# Nanobody changes against a Bacteroidia thioredoxin domain-containing protein

The target is a thioredoxin domain-containing protein from Bacteroidia.

Target sequence: MNLSLSELKGLQEKRESFYIYFSAPSCGVCEALSPKLRGMMQEQFPKLKAFYIDSSLQPEFAAQLGLYTNPGILVYLDGKEVLRRSRSIGVSQVEEEIRRTYELLFN

Starting nanobody, numbered sequentially along the chain: QVQLQESGGGLVQAGGSLRLSCAASGNTDNILFMGWYRQAPGKERELVAGINVIGNTRYADSVKGRFTISRDNAKNTVYLQMNSLKPEDTAVYYCAVYLFPTGESGIGDEYWGQGTQVTVSS

The predicted pose of the binder on its target:
Amino acid sequence: MNLSLSELKGLQEKRESFYIYFSAPSCGVCEALSPKLRGMMQEQFPKLKAFYIDSSLQPEFAAQLGLYTNPGILVYLDGKEVLRRSRSIGVSQVEEEIRRTYELLFN
Amino acid sequence: QVQLQESGGGLVQAGGSLRLSCAASGNTDNILFMGWYRQAPGKERELVAGINVIGNTRYADSVKGRFTISRDNAKNTVYLQMNSLKPEDTAVYYCAVYLFPTGESGIGDEYWGQGTQVTVSS
């Protein structure tokens, strides 16, 4: 899966809600985290679209978004970036930090 | 920063109506949610009604069917029409706005009005 900067801008202009998870094959932490994050997001935040990006294949895309380490996550609600985390990502922390904004937006 | 100007409170007999207004000014482009909260003596502050950036509304169960929230986007103003008022609606009513987060915490800023007294006599 990939995502261009122009496609990202389009998603933001359409006021879409989504997250982008950045990983690489050489990142064991990314592999362990990915299924836990995906499961939590699908269960708790079903209106978010999901993008899974291999940052080794798209290093310029990750770098232009300010993500220089893996794993990384960006969360957008109503087209606005509301959370970014990298390196040390707690699934429960992500859930806790976006829940209020998600609930105010989607009821 | 967002500044809030509340108006419309007062004294009314049971069964009567009041309309509260809350005008937001300043950096209003990042508002996610605007709402009315109330606090009666000896009670915790509770959400009465709110409206979000896409127009969805919510209400406390105790006011459903009696209160209506609406928004004038051109004026960045929300209104609370309060009908069939009861003595138990007596409280200080506060306007609040919540912004989309922009920091590391994922928690958006919130701003509160000074509050307006609503008193419903029996």

All structures and effects on binding described here come from computational prediction, and none is measured.

## 1. Y98I and E110D

The variant with Y98I and E110D, both in CDR3, is seemingly a stronger binder when modelled with the target. Ile98 gives up the tyrosine's hydrogen bond to target Arg100 but still lies against Arg100 and Leu104. Glu110 only grazed Arg100, whereas the shorter Asp110 forms a salt bridge with it. That charge pair plausibly helps, although neither change is isolated. This candidate becomes the running best.

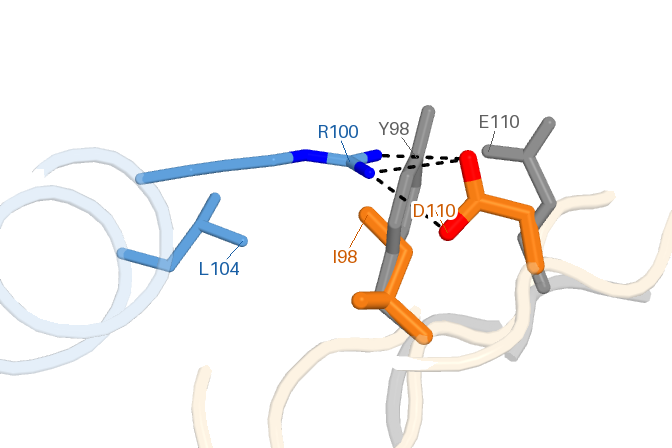
Y98I and E110D beside target Arg100 and Leu104, with old side chains in gray, new ones in orange and target residues in blue. The close-ups each come from a single predicted structure, whose polar contacts are dashed; some don't hold up in repeat predictions, and the text doesn't count them.

## 2. G103P

Taken alone, G103P in CDR3 is predicted to make the nanobody bind more tightly than the running best. Gly103 made a backbone hydrogen bond with target Arg84, while Pro103 rests against Glu81, Val82 and Arg84 of the same strand. Binder Glu104 loses its backbone bond to target Arg85, but the proline ring's added surface and rigidity probably outweigh this. The change is carried forward.

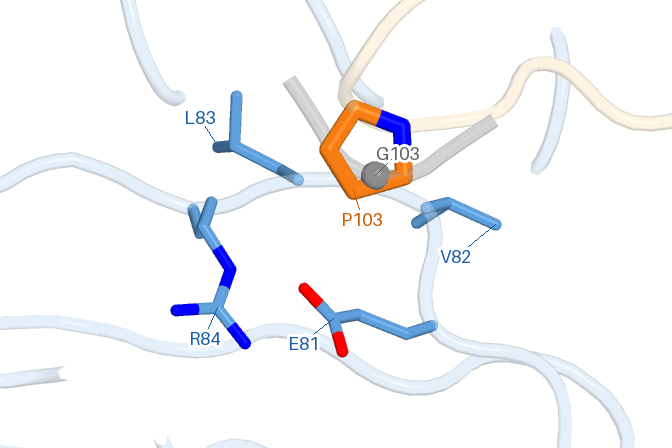
G103P beside target residues Glu81 to Arg84.

## 3. N30S and D110A

Once N30S in CDR1 and D110A in CDR3 are introduced, predicted binding weakens. Asn30 hydrogen-bonded to target Lys80 and Asp110 paired with target Arg100; neither replacement keeps a stable contact. Either loss could account for the result, and the running best stands.

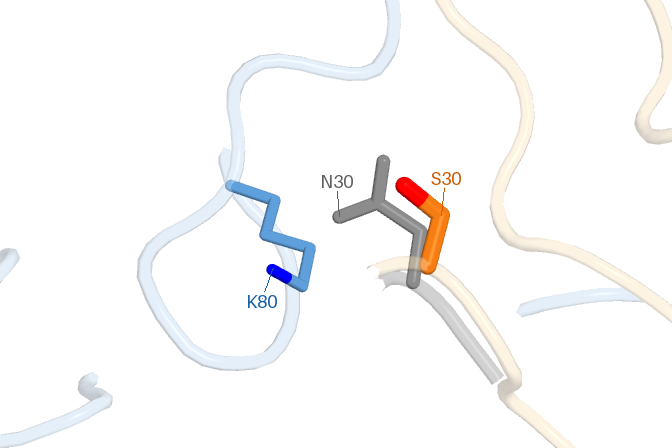
N30S near target Lys80.

## 4. I98N

What I98N does to predicted binding is essentially nothing. Asn98 stays against target Leu104 but leaves Arg100. Further along CDR3, Pro103 loses contact with target Val82, while backbone bonds to target Arg84 and Arg85 return. These shifts may offset one another, and position 98 appears to tolerate a polar residue. Ile98 is retained.

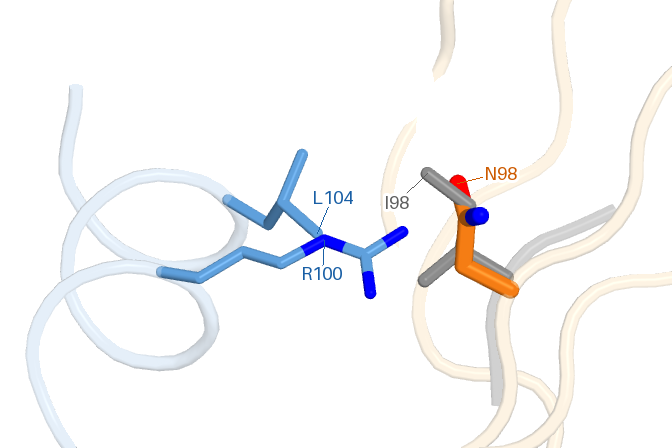
I98N beside target Arg100 and Leu104.

## 5. F100L

Carrying F100L in CDR3, the binder is expected to attach less firmly. Phe100 spans target Leu77, Asp78, Lys80 and Thr101, whereas Leu100 reaches only Lys80 and Val82. Both side chains are hydrophobic, so the size and flat shape of the ring seem to matter here. Phe100 stays.

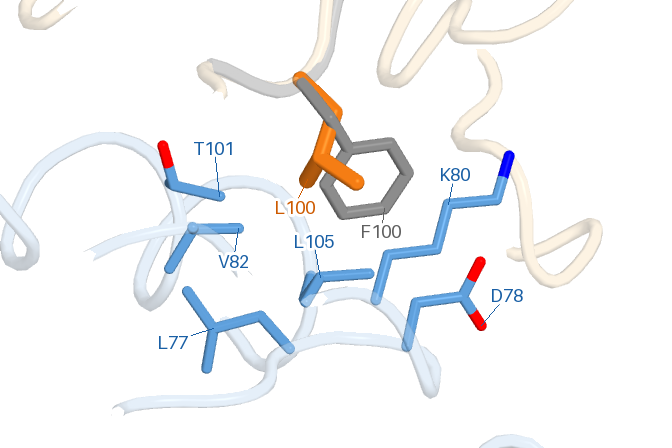
F100L among target Leu77, Asp78, Lys80, Val82 and Thr101.

## 6. N52M and P101R

With N52M in CDR2 and P101R in CDR3, the modelled nanobody is seemingly a far weaker binder. Asn52 hydrogen-bonded to the backbone of target Leu104 and Leu105, and Pro101 sat against target Val82 and Thr101. The variant cannot be placed reliably, so its contacts are unknown. Methionine lacks the amide needed for those bonds, and arginine may crowd the proline's site. Both changes are dropped.

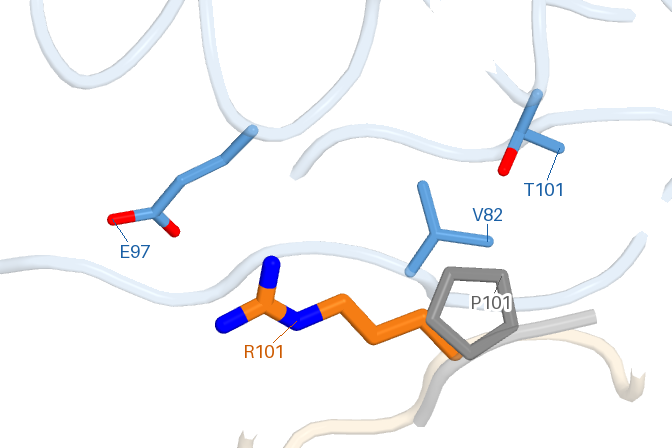
P101R near target Val82, Glu97 and Thr101.

## 7. I98Y and P103A

Taken together, I98Y and P103A leave computed binding far looser than in the running best. Tyr98 touches target Arg100 and Leu104 as isoleucine did, without regaining its original hydrogen bond. Ala103 meets target Glu81 and Leu83 but loses the proline's contacts with Val82 and Arg84. Losing proline plausibly contributes, given candidate 2, though the tyrosine may share responsibility. Neither is kept.

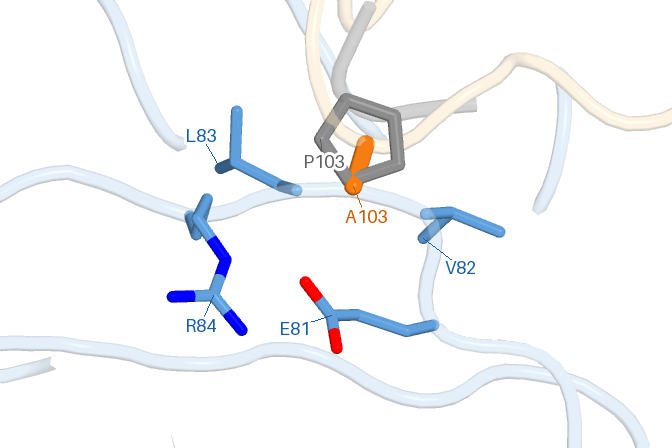
P103A beside target residues Glu81 to Arg84.

## 8. I54M

Once I54M is introduced in CDR2, the binder is predicted to be neither tighter nor weaker. Met54 lies against target Leu105 just as Ile54 did, and binder Ile98 slips away from target Arg100. The longer hydrophobic side chain finds no new partner, and the running best is unchanged.

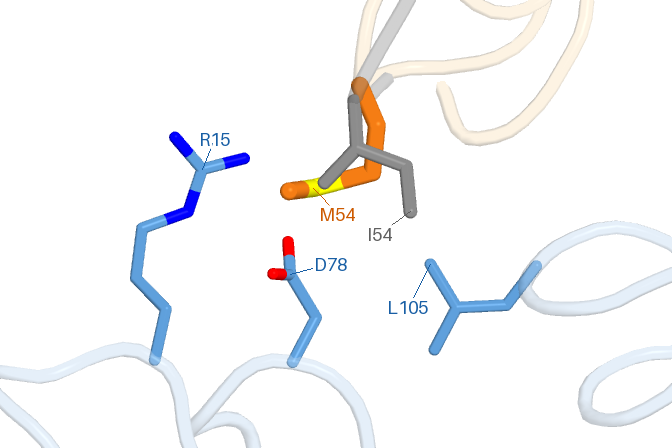
I54M near target Arg15, Asp78 and Leu105.

## 9. F100Q and T102F

The effect of F100Q and T102F, both in CDR3, is to reduce predicted binding sharply. Of the phenylalanine's partners, Gln100 keeps only target Lys80. Phe102 merely brushes target Val82, adding nothing to threonine's marginal contact. Binder Asp29 gains a backbone bond to Lys80, and Pro103 trades packing against target Arg84 for backbone bonds to Arg84 and Arg85. Loss of the ring at position 100 is the likelier cause, in line with F100L. The pair is discarded.

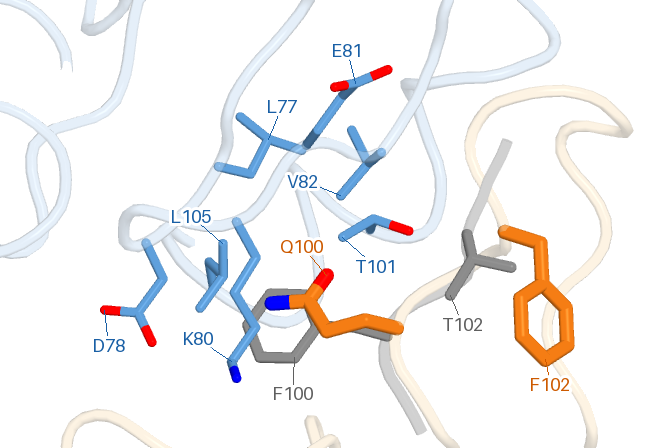
F100Q and T102F near target Leu77, Asp78, Lys80, Val82 and Thr101.

## 10. N52W

Carrying N52W, the binder is expected to attach far less firmly. No trustworthy arrangement of the complex emerges. Tryptophan is probably too bulky to occupy the place where the small Asn52 amide bonds to the backbone of target Leu104 and Leu105. Because this change stands alone, it shows that position 52 is itself sensitive. Asn52 is retained.

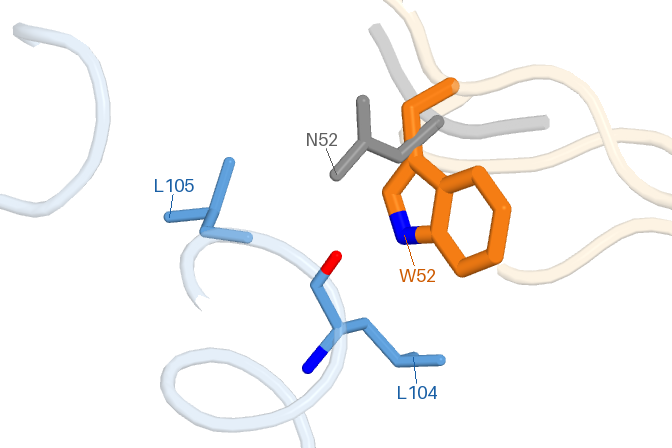
N52W beside target Leu104 and Leu105.

## 11. L32V and N52Y

The variant with L32V in CDR1 and N52Y in CDR2 is seemingly a much weaker binder in the model. Leu32 nestled against target Thr101, Leu104 and Leu105, on the helix whose backbone Asn52 engages. Again the binding position is too uncertain to yield contacts. An aromatic ring at position 52 could suffice to explain this, leaving valine's effect unknown. The running best stands.

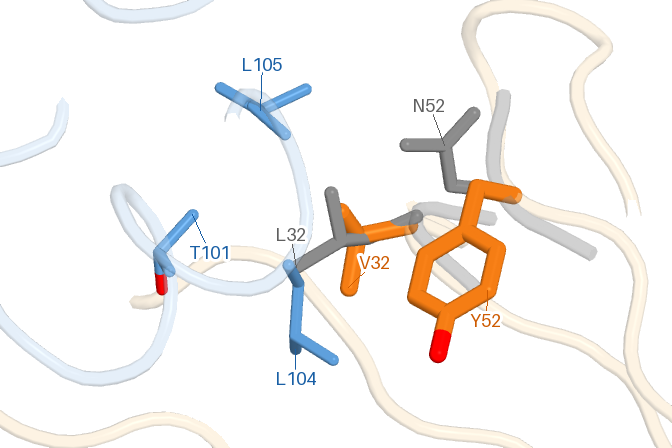
L32V and N52Y near target Thr101, Leu104 and Leu105.

## 12. I54R and T102N

Taken together, I54R in CDR2 and T102N in CDR3 are predicted to tighten binding over the running best. Ile54 touched target Leu105. Arg54 instead forms a salt bridge with target Asp78 and a hydrogen bond to the backbone of target Arg15, despite approaching that residue's positive charge. Binder Val53 also gains a backbone bond to Arg15, and Pro103 exchanges packing against target Arg84 for backbone bonds to Arg84 and Arg85.

Asn102 only skims target Val82, so the arginine is the more plausible source of the gain, although it is not isolated. This candidate becomes the running best.

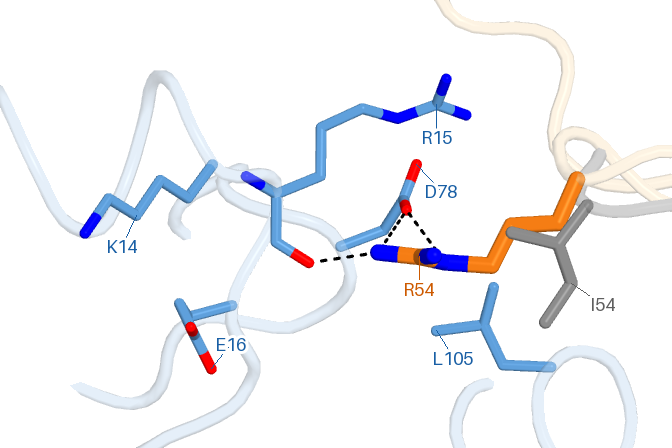
I54R near target Arg15, Asp78 and Leu105.

## 13. N30R

Once N30R is introduced, predicted binding is about the same. Arg30 swaps the asparagine's hydrogen bond to target Lys80 for one to the backbone of Glu81, and binder Phe100 regains contact with target Leu77. One polar contact apparently substitutes for another. Asn30 stays.

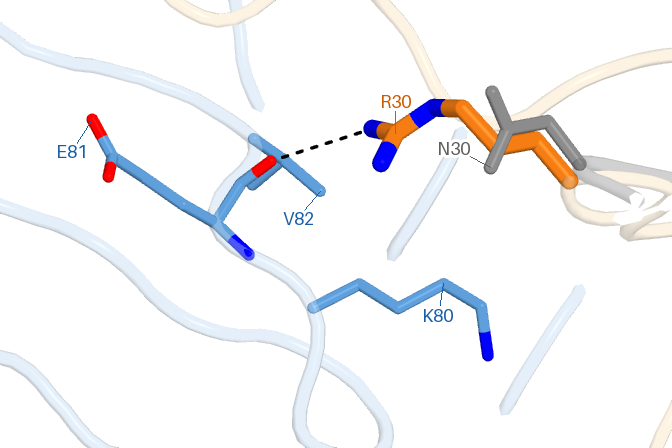
N30R beside target Lys80, Glu81 and Val82.

## 14. L32A and R58N

What L32A in CDR1 and R58N in CDR2 do to predicted binding is reduce it. Ala32 loses the leucine's contacts with target Thr101, Leu104 and Leu105. Arg58 bonded to the backbone of target Glu103, Leu104 and Asn107, but Asn58 holds no lasting contact. Both replacements are probably too short, and added contacts from binder Phe100 to target Leu77 and Leu105 do not compensate. Neither is adopted.

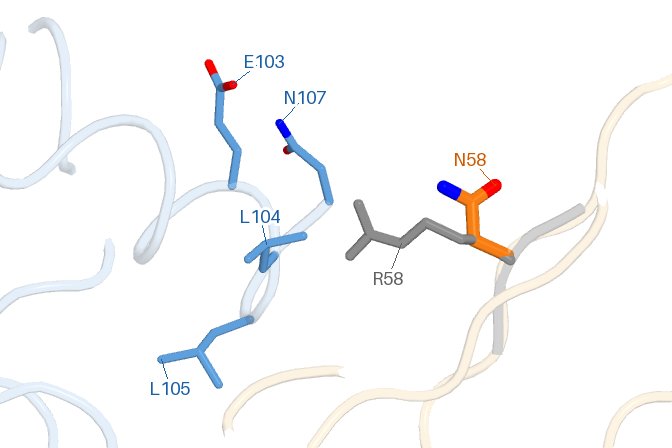
R58N near target Glu103, Leu104, Leu105 and Asn107.

## 15. L32S and R54K

Carrying L32S and R54K, the binder is expected to hold the target less firmly. Ser32 retains only a glancing contact with target Leu104. Lys54 preserves the salt bridge to target Asp78 and touches Phe106, but loses the bond to the Arg15 backbone. The salt bridge thus seems insufficient to offset the lost packing and hydrogen bond. The running best remains.

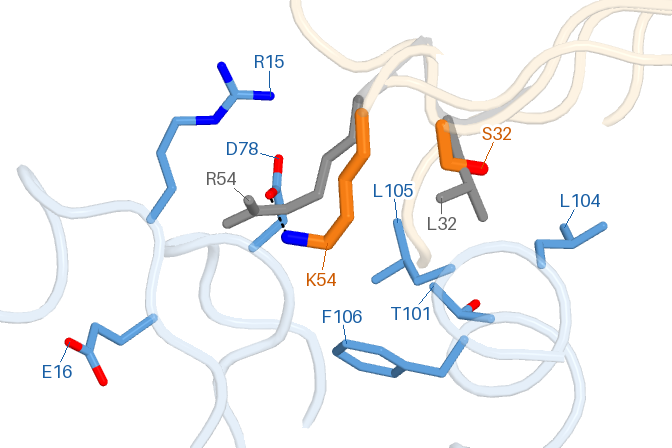
R54K and L32S near target Arg15, Asp78, Leu104 and Phe106.

## 16. R58K

The R58K variant, modelled with the target, is seemingly no different as a binder. Lys58 loses the arginine's backbone bonds and only grazes target Glu103 and Asn107, so the contacts do not explain the result. Those bonds may be dispensable, which would point toward L32A in candidate 14, unless length or positive charge matters at position 58. Arg58 is retained.

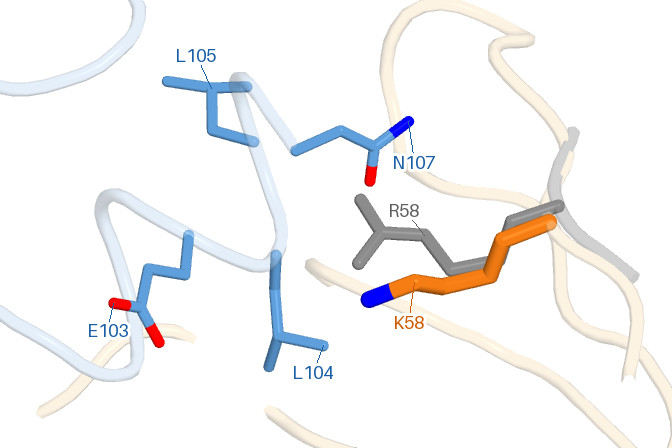
R58K near target Glu103, Leu104 and Asn107.

## 17. L32N and R54L

Taken together, L32N and R54L are predicted to make the nanobody bind less tightly than the running best. Asn32 replaces hydrophobic packing with a hydrogen bond to the backbone of target Thr101. Leu54 returns to target Leu105, giving up Asp78 and Arg15, and binder Asn30 loses its bond to target Lys80. Each replacement appears less suited to its site, but their effects cannot be separated. Both are dropped.

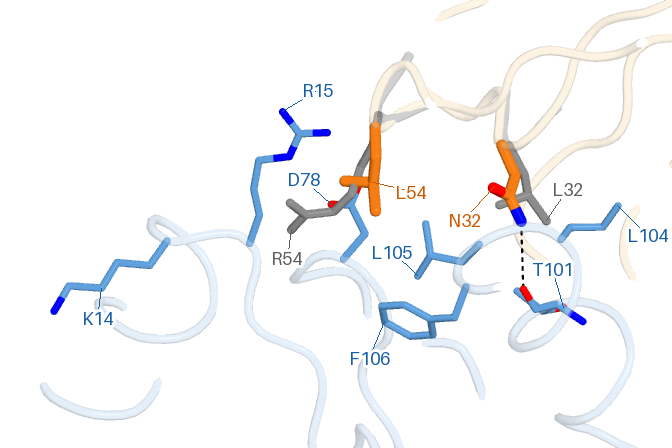
R54L and L32N near target Arg15, Asp78, Thr101 and Leu105.

## 18. N102I

Once N102I is introduced, the modelled binder is neither tighter nor weaker. Ile102, like asparagine, hardly meets target Val82, suggesting that this side chain contributes little. Binder Glu104 loses a salt bridge to target Arg84 without evident cost. The change is not carried forward.

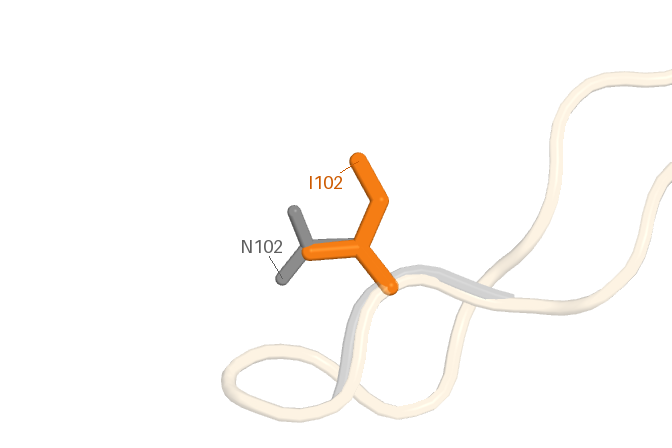
N102I, with no target residue close enough to be drawn.

## Final design and what the target favors

The best design overall is candidate 12, which combines I54R, Y98I, T102N, G103P and E110D. It is predicted to bind far better than the starting nanobody, and its interface is modelled with confidence.

Final sequence: QVQLQESGGGLVQAGGSLRLSCAASGNTDNILFMGWYRQAPGKERELVAGINVRGNTRYADSVKGRFTISRDNAKNTVYLQMNSLKPEDTAVYYCAVILFPNPESGIGDDYWGQGTQVTVSS

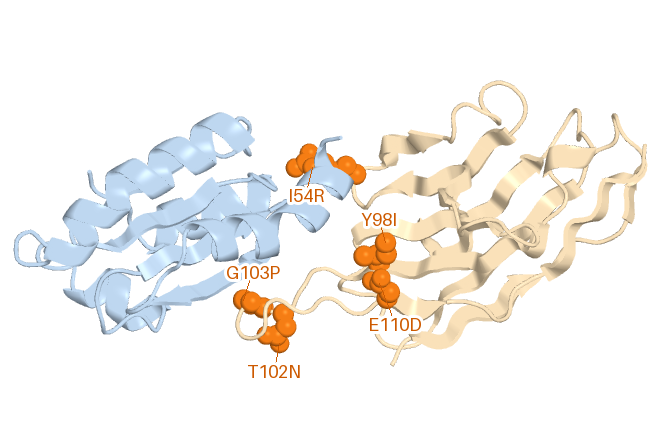
The final complex, with the target in pale blue, the binder in pale orange and side chains that differ from the start as orange spheres.

The predictions favor a binder that grips both the target helix bearing Arg100 to Leu105 and the strand running from Lys80 to Arg85. At the helix, they favor the small amide of Asn52 for bonding to the backbone, and hydrophobic cover from Leu32 and Phe33. The evidence for Leu32 comes only from paired changes, and Phe33 is never varied. In CDR3, they favor the aromatic Phe100 between helix and strand, and the rigid Pro103 along the strand. Pro101 supports this region but is not tested alone.

Around this core, the predictions favor complementary charges, with Asp110 facing target Arg100 and Arg54 reaching target Asp78 and the Arg15 backbone. Both arrived alongside other changes. Binder positions 30, 58, 98 and 102 each tolerate at least one alternative.

The changes to avoid, on these predictions, are bulky residues at position 52 and smaller, non-aromatic ones at 100. Small or polar residues at 32, and removal of Pro103 or Asp110, also accompany weaker modelled binding.